# Nanobody mutations against a BrnT family toxin

The target is a bacterial BrnT family toxin.

Target sequence: MQWEWDDAKNVANTEKHGVSFEEALQVFTDPNGIEKEDLAHSTPKERRFWRTGRLKSGRIVTVVYTLQGDNIRLISAQERRRERREYEQAKKGAKG

Starting nanobody, numbered sequentially along the chain: EVQLVESGGGLVQAGGSLRLSCVASGITSSRIIDAWYRQPPGNERDWVATIIGGFTLDADSVKGRFTVSRDNAKNTLYLQMNSLEPEDTATYYCWDQFKRIWGQGTLVTVSS

Predicted structure:
Amino acid sequence: MQWEWDDAKNVANTEKHGVSFEEALQVFTDPNGIEKEDLAHSTPKERRFWRTGRLKSGRIVTVVYTLQGDNIRLISAQERRRERREYEQAKKGAKG
Amino acid sequence: EVQLVESGGGLVQAGGSLRLSCVASGITSSRIIDAWYRQPPGNERDWVATIIGGFTLDADSVKGRFTVSRDNAKNTLYLQMNSLEPEDTATYYCWDQFKRIWGQGTLVTVSS
């Protein structure tokens, strides 16, 4: 298993946003999830992505993560108004 | 235009094994998220497994039995399915998150 995160960041994220990084991994299991590469912060050696998906709890969460080679690192996880709106609008279009 | 083609499905007895393949055709730049989903007869499409870089996630229902992997030289995603159960009967699809496309599916039928 090649994913990782900073334990202190996980604790802080949980206290601030009510979402642990362990729980946030559920966004990667949502077929309706929306992925974007953050081109402004990506480099050739470390690519940065935003993934928005629905947790088992029903919450819609955006995860920021980086990929360096085979290593994936979680940076933050939280509910975001704009990304939730995009997720909900894309799901309506996908019901076609 | 990128197209995904699944193969390797078929009829297998419970306890058996199958290996599914998904070949991406056309120009594809995405290696970050590749996933397998399945749609049991008369049901919604369910997540099976995801691979991101070297990291894998598996649904609880298939954990320990299914393994997702990728051969980048062949631009091919695999799903090794072991210890198959009748509940694994479904049409299996691969998914490219960046292109937001599905393959056509390959049917797996597990008989008791």
């Amino acid at each position: 298993m090649q994913w990782e995160w900073d334990d202190a960041k996980n604790v802080a994220n949980t206290e601030k946003h009510g979402v642990s990084f362990e729980e946030a991994l559920q966004v990667f299991t949502d077929p309706n999830g929306i992925e974007k590469e953050d081109l402004a912060h990506s480099t050739p050696k470390e690519r940065r992505f935003w993934r928005t998906g629905r947790l088992k709890s029903g919450r819609i969460v955006t995860v920021v993560y980086t990929l360096q080679g085979d290593n994936i690192r979680l940076i933050s996880a939280q509910e975001r108004r704009r990304e939730r709106r995009e997720y909900e609008q894309a799901k309506k279009g996908a019901k076609g | 235009e990128v197209q995904l083609v699944e193969s390797g499905g078929g009829l297998v007895q419970a306890g058996g094994s199958l290996r599914l393949s998904c070949v991406a055709s056309g120009i594809t730049s995405s290696r970050i998220i590749d996933a397998w989903y399945r749609q049991p007869p008369g049901n919604e499409r369910d997540w099976v497994a995801t691979i991101i870089g070297g990291f894998t996630l598996d649904a609880d229902s298939v954990k320990g039995r299914f393994t997702v992997s990728r051969d980048n030289a062949k631009n091919t995603l695999y799903l090794q399915m072991n210890s198959l159960e009748p509940e694994d009967t479904a049409t299996y699809y691969c998914w490219d998150q960046f292109k937001r496309i599905w393959g056509q599916g390959t049917l797996v039928t597990v008989s008791s």

All structures and effects described here come from computational prediction, not measurement, and real binding may differ.

1. With I52→N, in the nanobody's CDR2, predicted affinity fell sharply. The isoleucine had rested against the target's F28, on a helix, and I72, on a strand. With asparagine the complex could not be modelled with confidence, so its contacts are unknown. A polar amide is probably a poor partner for these nonpolar side chains.

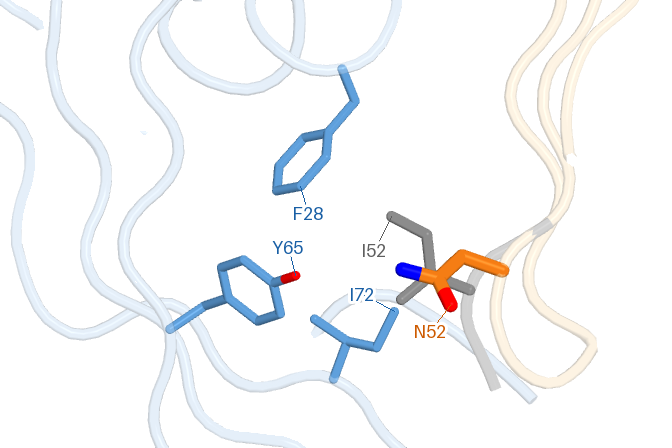
I52→N near target F28, Y65 and I72, with the old side chain in gray, the new one in orange and target residues in blue. The close-ups each come from a single predicted structure, whose polar contacts are dashed; the text goes by what most predictions agree on, which may be fewer bonds.

2. I32→L, in CDR1, was predicted to be tolerated, with no real change in affinity. The isoleucine had made no consistent contact, whereas leucine reached the target's F49 and L67. Elsewhere, binder W95 met target P31, but binder F55 left target L25 and binder F98 left target F49. The gains and losses may have cancelled, and the starting design remained the running best.

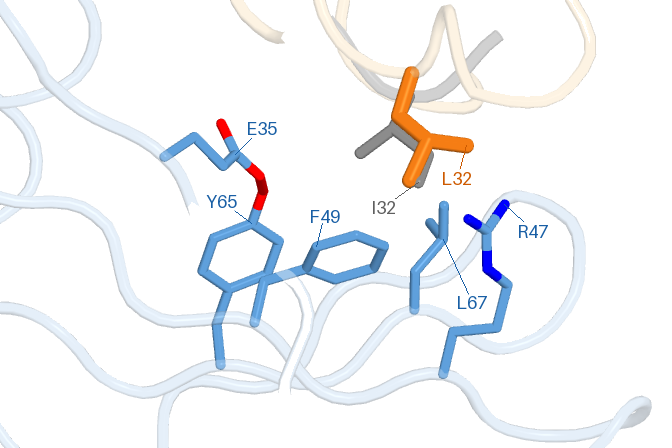
I32→L among target E35, R47, F49, Y65 and L67.

3. I52→T was predicted to be severely damaging. No reliable binding mode emerged to replace the one in which isoleucine touched target F28 and I72. Threonine keeps isoleucine's β-branch but is shorter and carries a hydroxyl, which suggests that branching alone is not enough beside this hydrophobic patch.

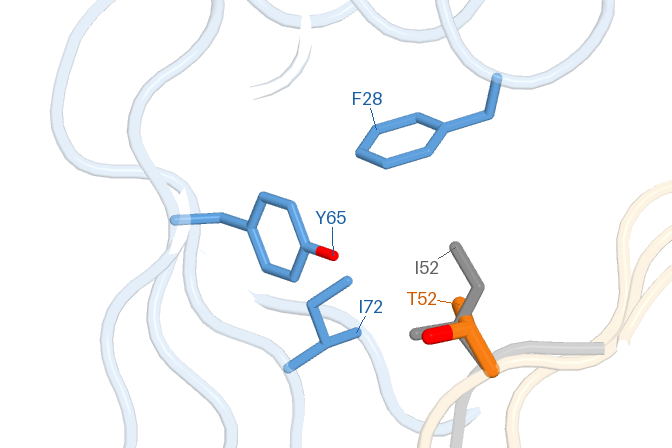
I52→T laid onto the earlier design's pose, with target F28, Y65 and I72.

4. Predicted affinity fell with L57→F, in CDR2. The leucine had only grazed the target's helical residues L25, F28 and T29, yet the phenylalanine mutant had no trustworthy placement on the target. Such light contacts do not explain the loss well, although a rigid ring may be hard to accommodate against the helix.

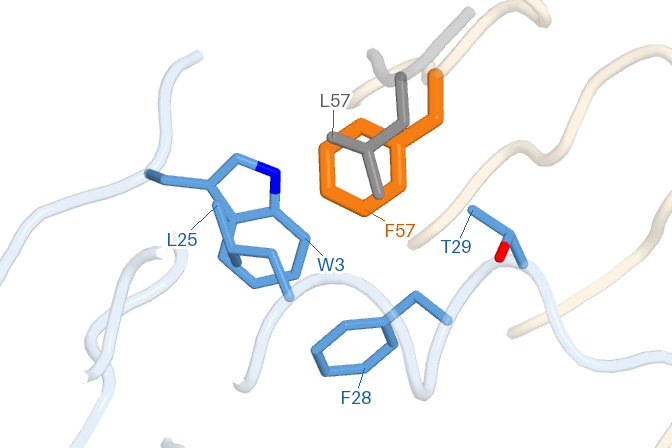
L57→F beside target W3, L25, F28 and T29.

5. Q97→D, in CDR3, raised predicted affinity greatly. The glutamine had lain against target E35 and R51, hydrogen bonding to R51 and to the backbone of G33. Aspartate exchanged these contacts for a salt bridge with R51. Binder W95 also settled against target P31 and binder R100 gained a hydrogen bond to the P31 backbone, while binder F98 lost target E35 and F49. Pairing a carboxylate with the arginine was the likely source of the gain, perhaps helped by the closer fit around P31. This mutant became the running best.

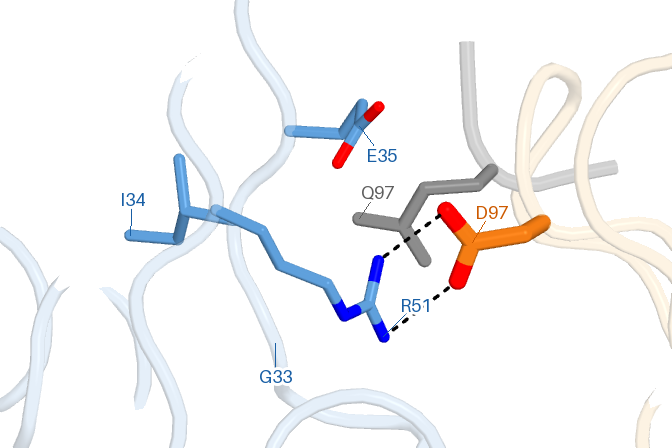
Q97→D with target G33, I34, E35 and R51.

6. W95→D, also in CDR3, brought a steep fall in predicted affinity. The tryptophan had covered P31 in a target loop, and aspartate instead formed a salt bridge with K95 near the target's C terminus. Binder S30 gained a hydrogen bond to target R47, and binder I33 and F98 reached target E35. However, binder Y37 lost its hydrogen bond to the target's T29 backbone, and binder L57 lost target L25. A charge pair with a probably mobile tail seems a poor substitute for an aromatic ring against proline.

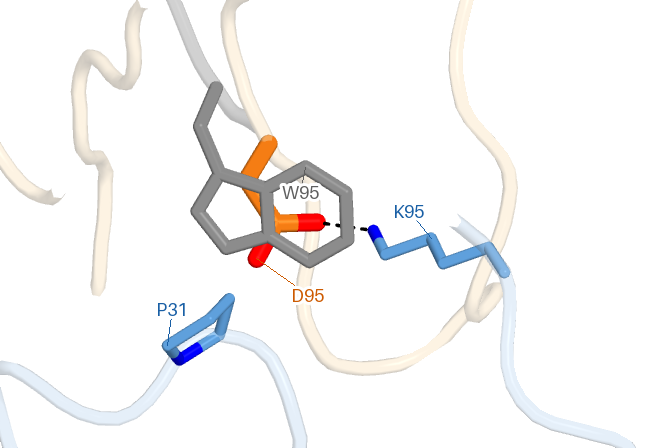
W95→D with target P31 and K95.

7. The CDR2 mutation T50→F was predicted to be highly damaging. Threonine had hydrogen bonded to the backbone of target F28, whereas phenylalanine lay against F28 and T29 with no way of making that bond. Binder I52 picked up target Y65, but binder L57 lost target L25, and binder D97 came close to the like-charged target E35. The ring apparently both removed a polar anchor and disturbed the surrounding fit.

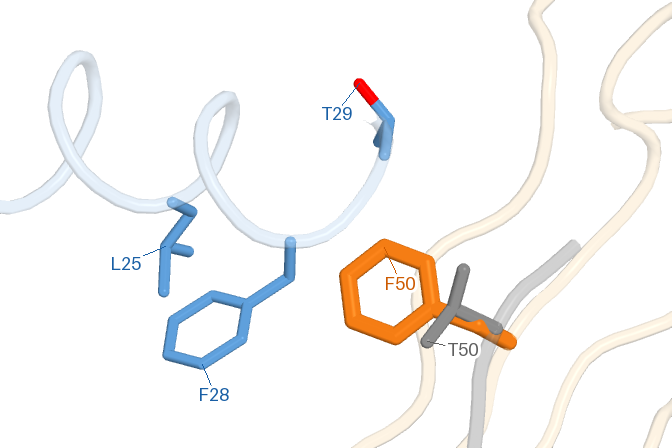
T50→F next to target L25, F28 and T29.

8. For L57→A, predicted affinity dropped a long way. In the running best, this leucine sat against target L25, and with alanine the nanobody could no longer be docked convincingly. A methyl group is presumably too short to reach L25, so the leucine may matter more than its modest contact suggested.

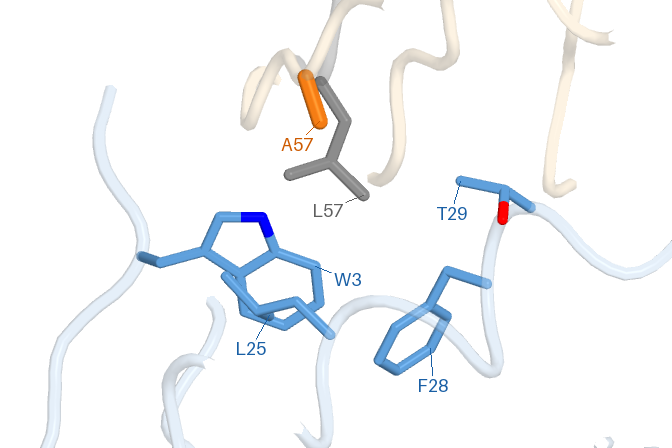
L57→A with target W3, L25, F28 and T29.

9. I33→V, in CDR1, was predicted to be damaging. Isoleucine had made firm contact with target F28 and R51, while valine only brushed these residues, E35 and Y65. Binder D97 again ended up near target E35, where the negative charges would repel. The extra carbon of isoleucine appears to be needed to fill this space.

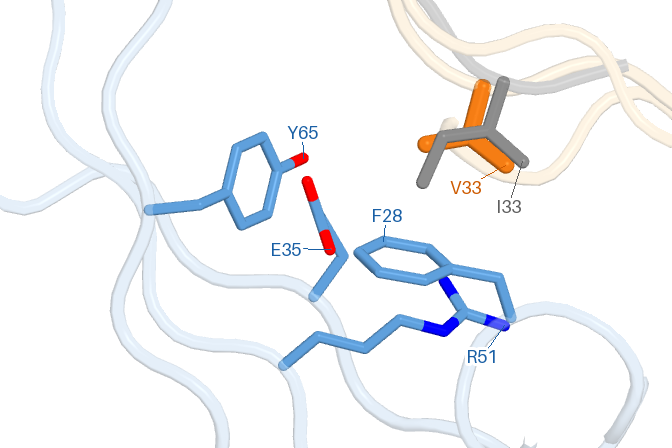
I33→V among target F28, E35, R51 and Y65.

10. L57→Y lowered predicted affinity drastically. Leucine's contact with target L25 gave way to a complex too uncertain to interpret. Since phenylalanine had also been unfavorable, the aromatic shape was a likelier problem than the hydroxyl alone.

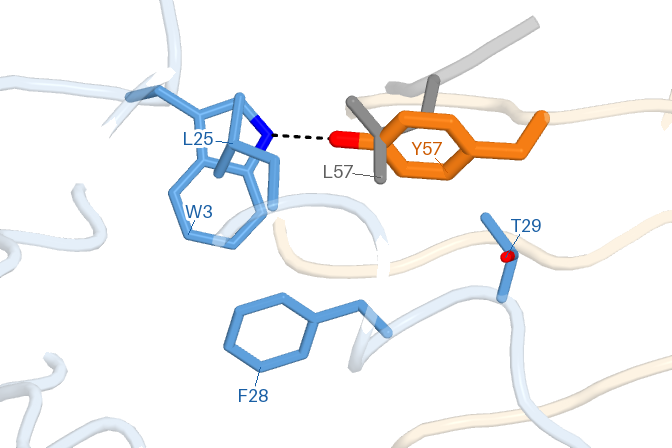
L57→Y alongside target W3, L25, F28 and T29.

11. Predicted affinity was essentially unchanged by G53→W, in CDR2. Glycine had scarcely reached target L67, and tryptophan spread over both F49 and L67. Binder I32, which touched those same residues in the running best, lost them, and binder I33 shifted from target R51 to E35. The indole seems merely to have taken over surface that was already covered, and the mutation was not carried forward.

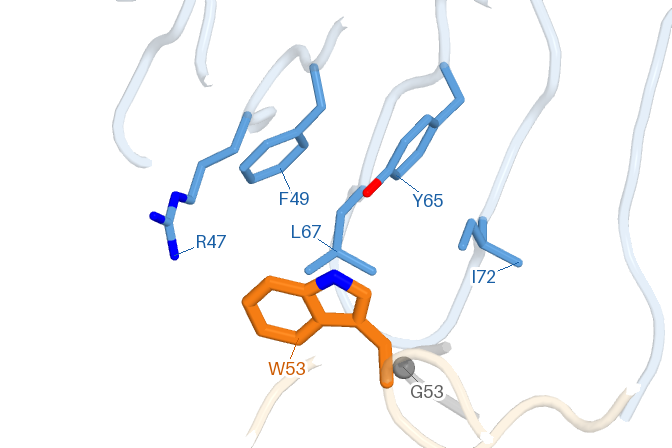
G53→W near target R47, F49, Y65, L67 and I72.

12. L57→V was predicted to do major damage. Where leucine had contacted target L25, valine left the nanobody's position unresolved. Valine is aliphatic too, but it is shorter and branches nearer the backbone. Taken with the alanine and aromatic mutants, this suggests that the site depends on leucine's reach and shape as well as its hydrophobicity.

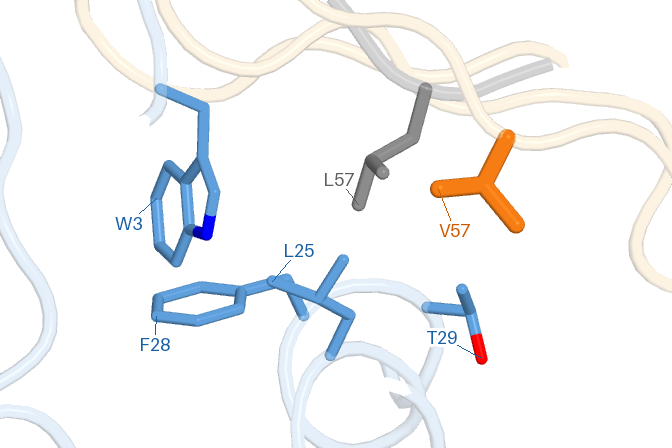
L57→V facing target W3, L25, F28 and T29.

13. With D97→Y, predicted affinity fell heavily. Tyrosine gave up the salt bridge to target R51, lying instead against R51 and F28 and hydrogen bonding to the F28 backbone. Binder F98 recovered target E35 and F49. These additions did not compensate, which supports the idea that negative charge is what counts at this position, since neutral glutamine had also fared much worse than aspartate.

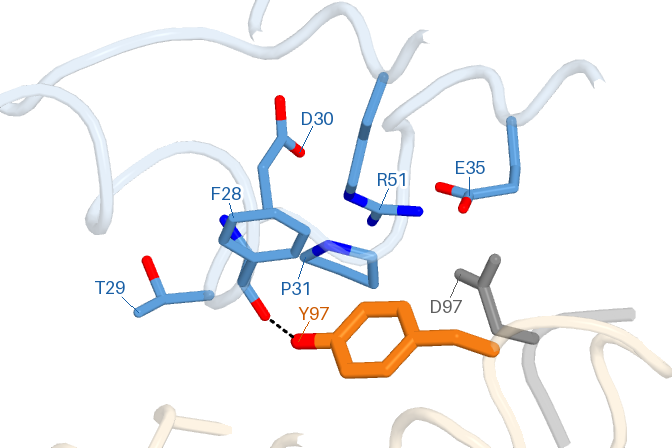
D97→Y with target F28, T29, D30, P31, E35 and R51.

14. I52→A was predicted to be very damaging. Alanine touched target W3 but lost isoleucine's contacts with F28 and I72. Because alanine introduces no polar group, the result implies that this position also needs enough bulk to span the hydrophobic patch.

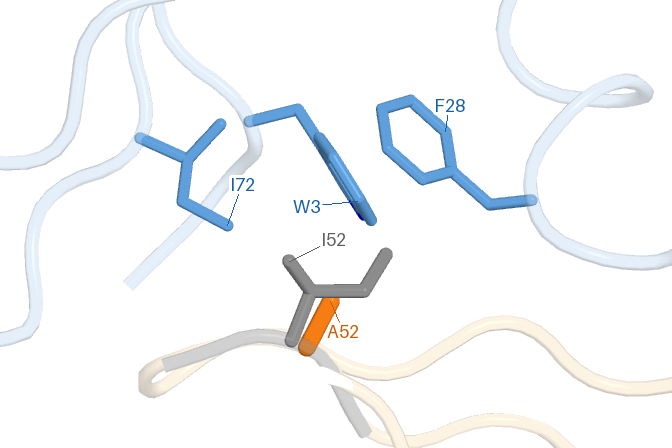
I52→A near target W3, F28 and I72.

15. F55→P, in CDR2, was predicted to be tolerated, leaving affinity about level. Phenylalanine had contacted target Q2, W3, L25 and I72. Proline kept all but L25, and binder L57 gained target W3. The large ring thus looked dispensable, but the running best stayed as it was.

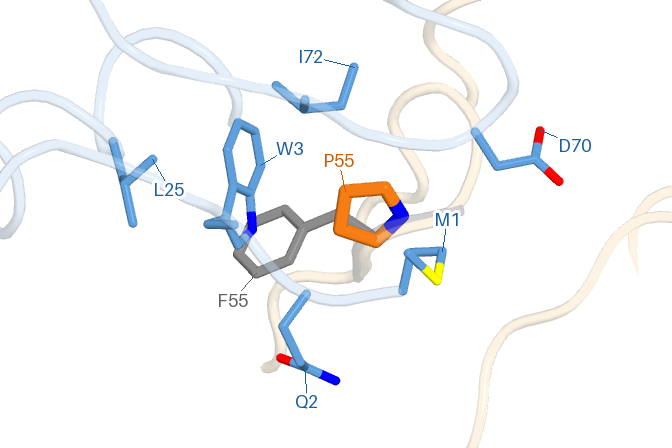
F55→P with target M1, Q2, W3, L25, D70 and I72.

16. Predicted affinity rose with F55→A. Alanine retained target Q2 and W3 while giving up L25 and I72. The backbone of neighboring binder T56 now hydrogen bonded to target W3, and binder L57 also met W3. Removing the ring probably let CDR2 settle closer to the target's N terminus. Proline had brought the same L57 contact without the hydrogen bond, perhaps because it constrains the backbone, and that may explain the difference. This mutant, which kept Q97→D, became the running best.

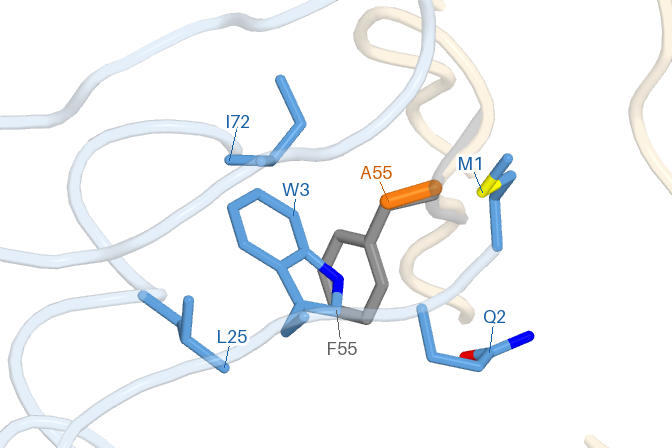
F55→A with target M1, Q2, W3, L25 and I72.

17. T50→P caused a large fall in predicted affinity. Threonine's hydrogen bond to the backbone of target F28 disappeared, and proline made only glancing contact with F28 and T29. Proline may also distort the binder's backbone, but it shares with phenylalanine the lack of a hydrogen bond donor, which points to that bond as the important feature.

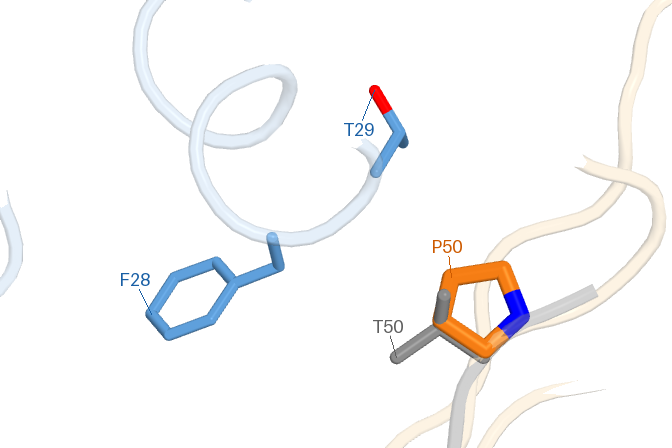
T50→P beside target F28 and T29.

18. I52→V was predicted to be advantageous. In the running best, isoleucine touched target W3, F28 and I72, and valine touched the same residues, so the contacts do not explain the gain. Valine may simply fit more comfortably while remaining nonpolar, unlike the similarly shaped threonine, and larger than alanine, although those were tried in earlier backgrounds. The mutation was kept.

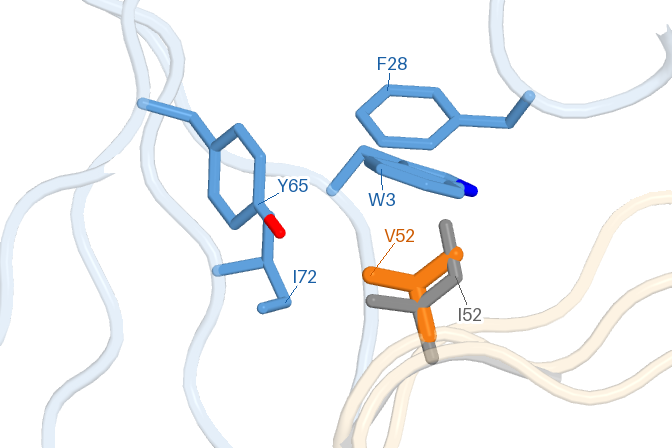
I52→V among target W3, F28, Y65 and I72.

The best design overall carried I52→V/F55→A/Q97→D. Its interface was modelled with confidence, and its predicted affinity was far above that of the starting nanobody.

Final sequence: EVQLVESGGGLVQAGGSLRLSCVASGITSSRIIDAWYRQPPGNERDWVATIVGGATLDADSVKGRFTVSRDNAKNTLYLQMNSLEPEDTATYYCWDDFKRIWGQGTLVTVSS

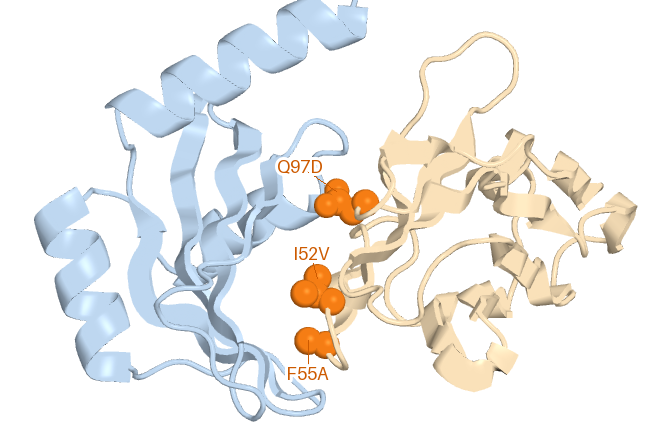
The whole final complex, with the target in pale blue, the binder in pale orange and the side chains of I52→V/F55→A/Q97→D as orange spheres.

Against this target, the predictions favor closely fitted aliphatic side chains over the hydrophobic surface formed by its W3, L25, F28 and I72. On the binder, that means isoleucine at 33, leucine at 57, and valine or, less well, isoleucine at 52. A small residue at binder 55, best alanine among those tried, appears to let the adjacent backbone hydrogen bond to target W3.

The favored polar anchors are aspartate at binder 97, paired with target R51, and threonine at binder 50, bonded to the target's F28 backbone. Tryptophan is favored at binder 95 against target P31. Binder Y37, W47, R100 and W102 also contact the target's T29 to G33 stretch, and binder G54 pairs with the backbone of target D70, though none of these binder positions was varied.

The predictions argue against polar residues or alanine at binder 52, shortening 33, putting smaller or aromatic residues at 57, replacing W95 with an acid, and losing the hydrogen bond at 50 or the charge at 97. Changes at binder 32 and 53 aimed toward target F49 and L67 offered no predicted benefit, and new contacts in general did not make up for a lost anchor.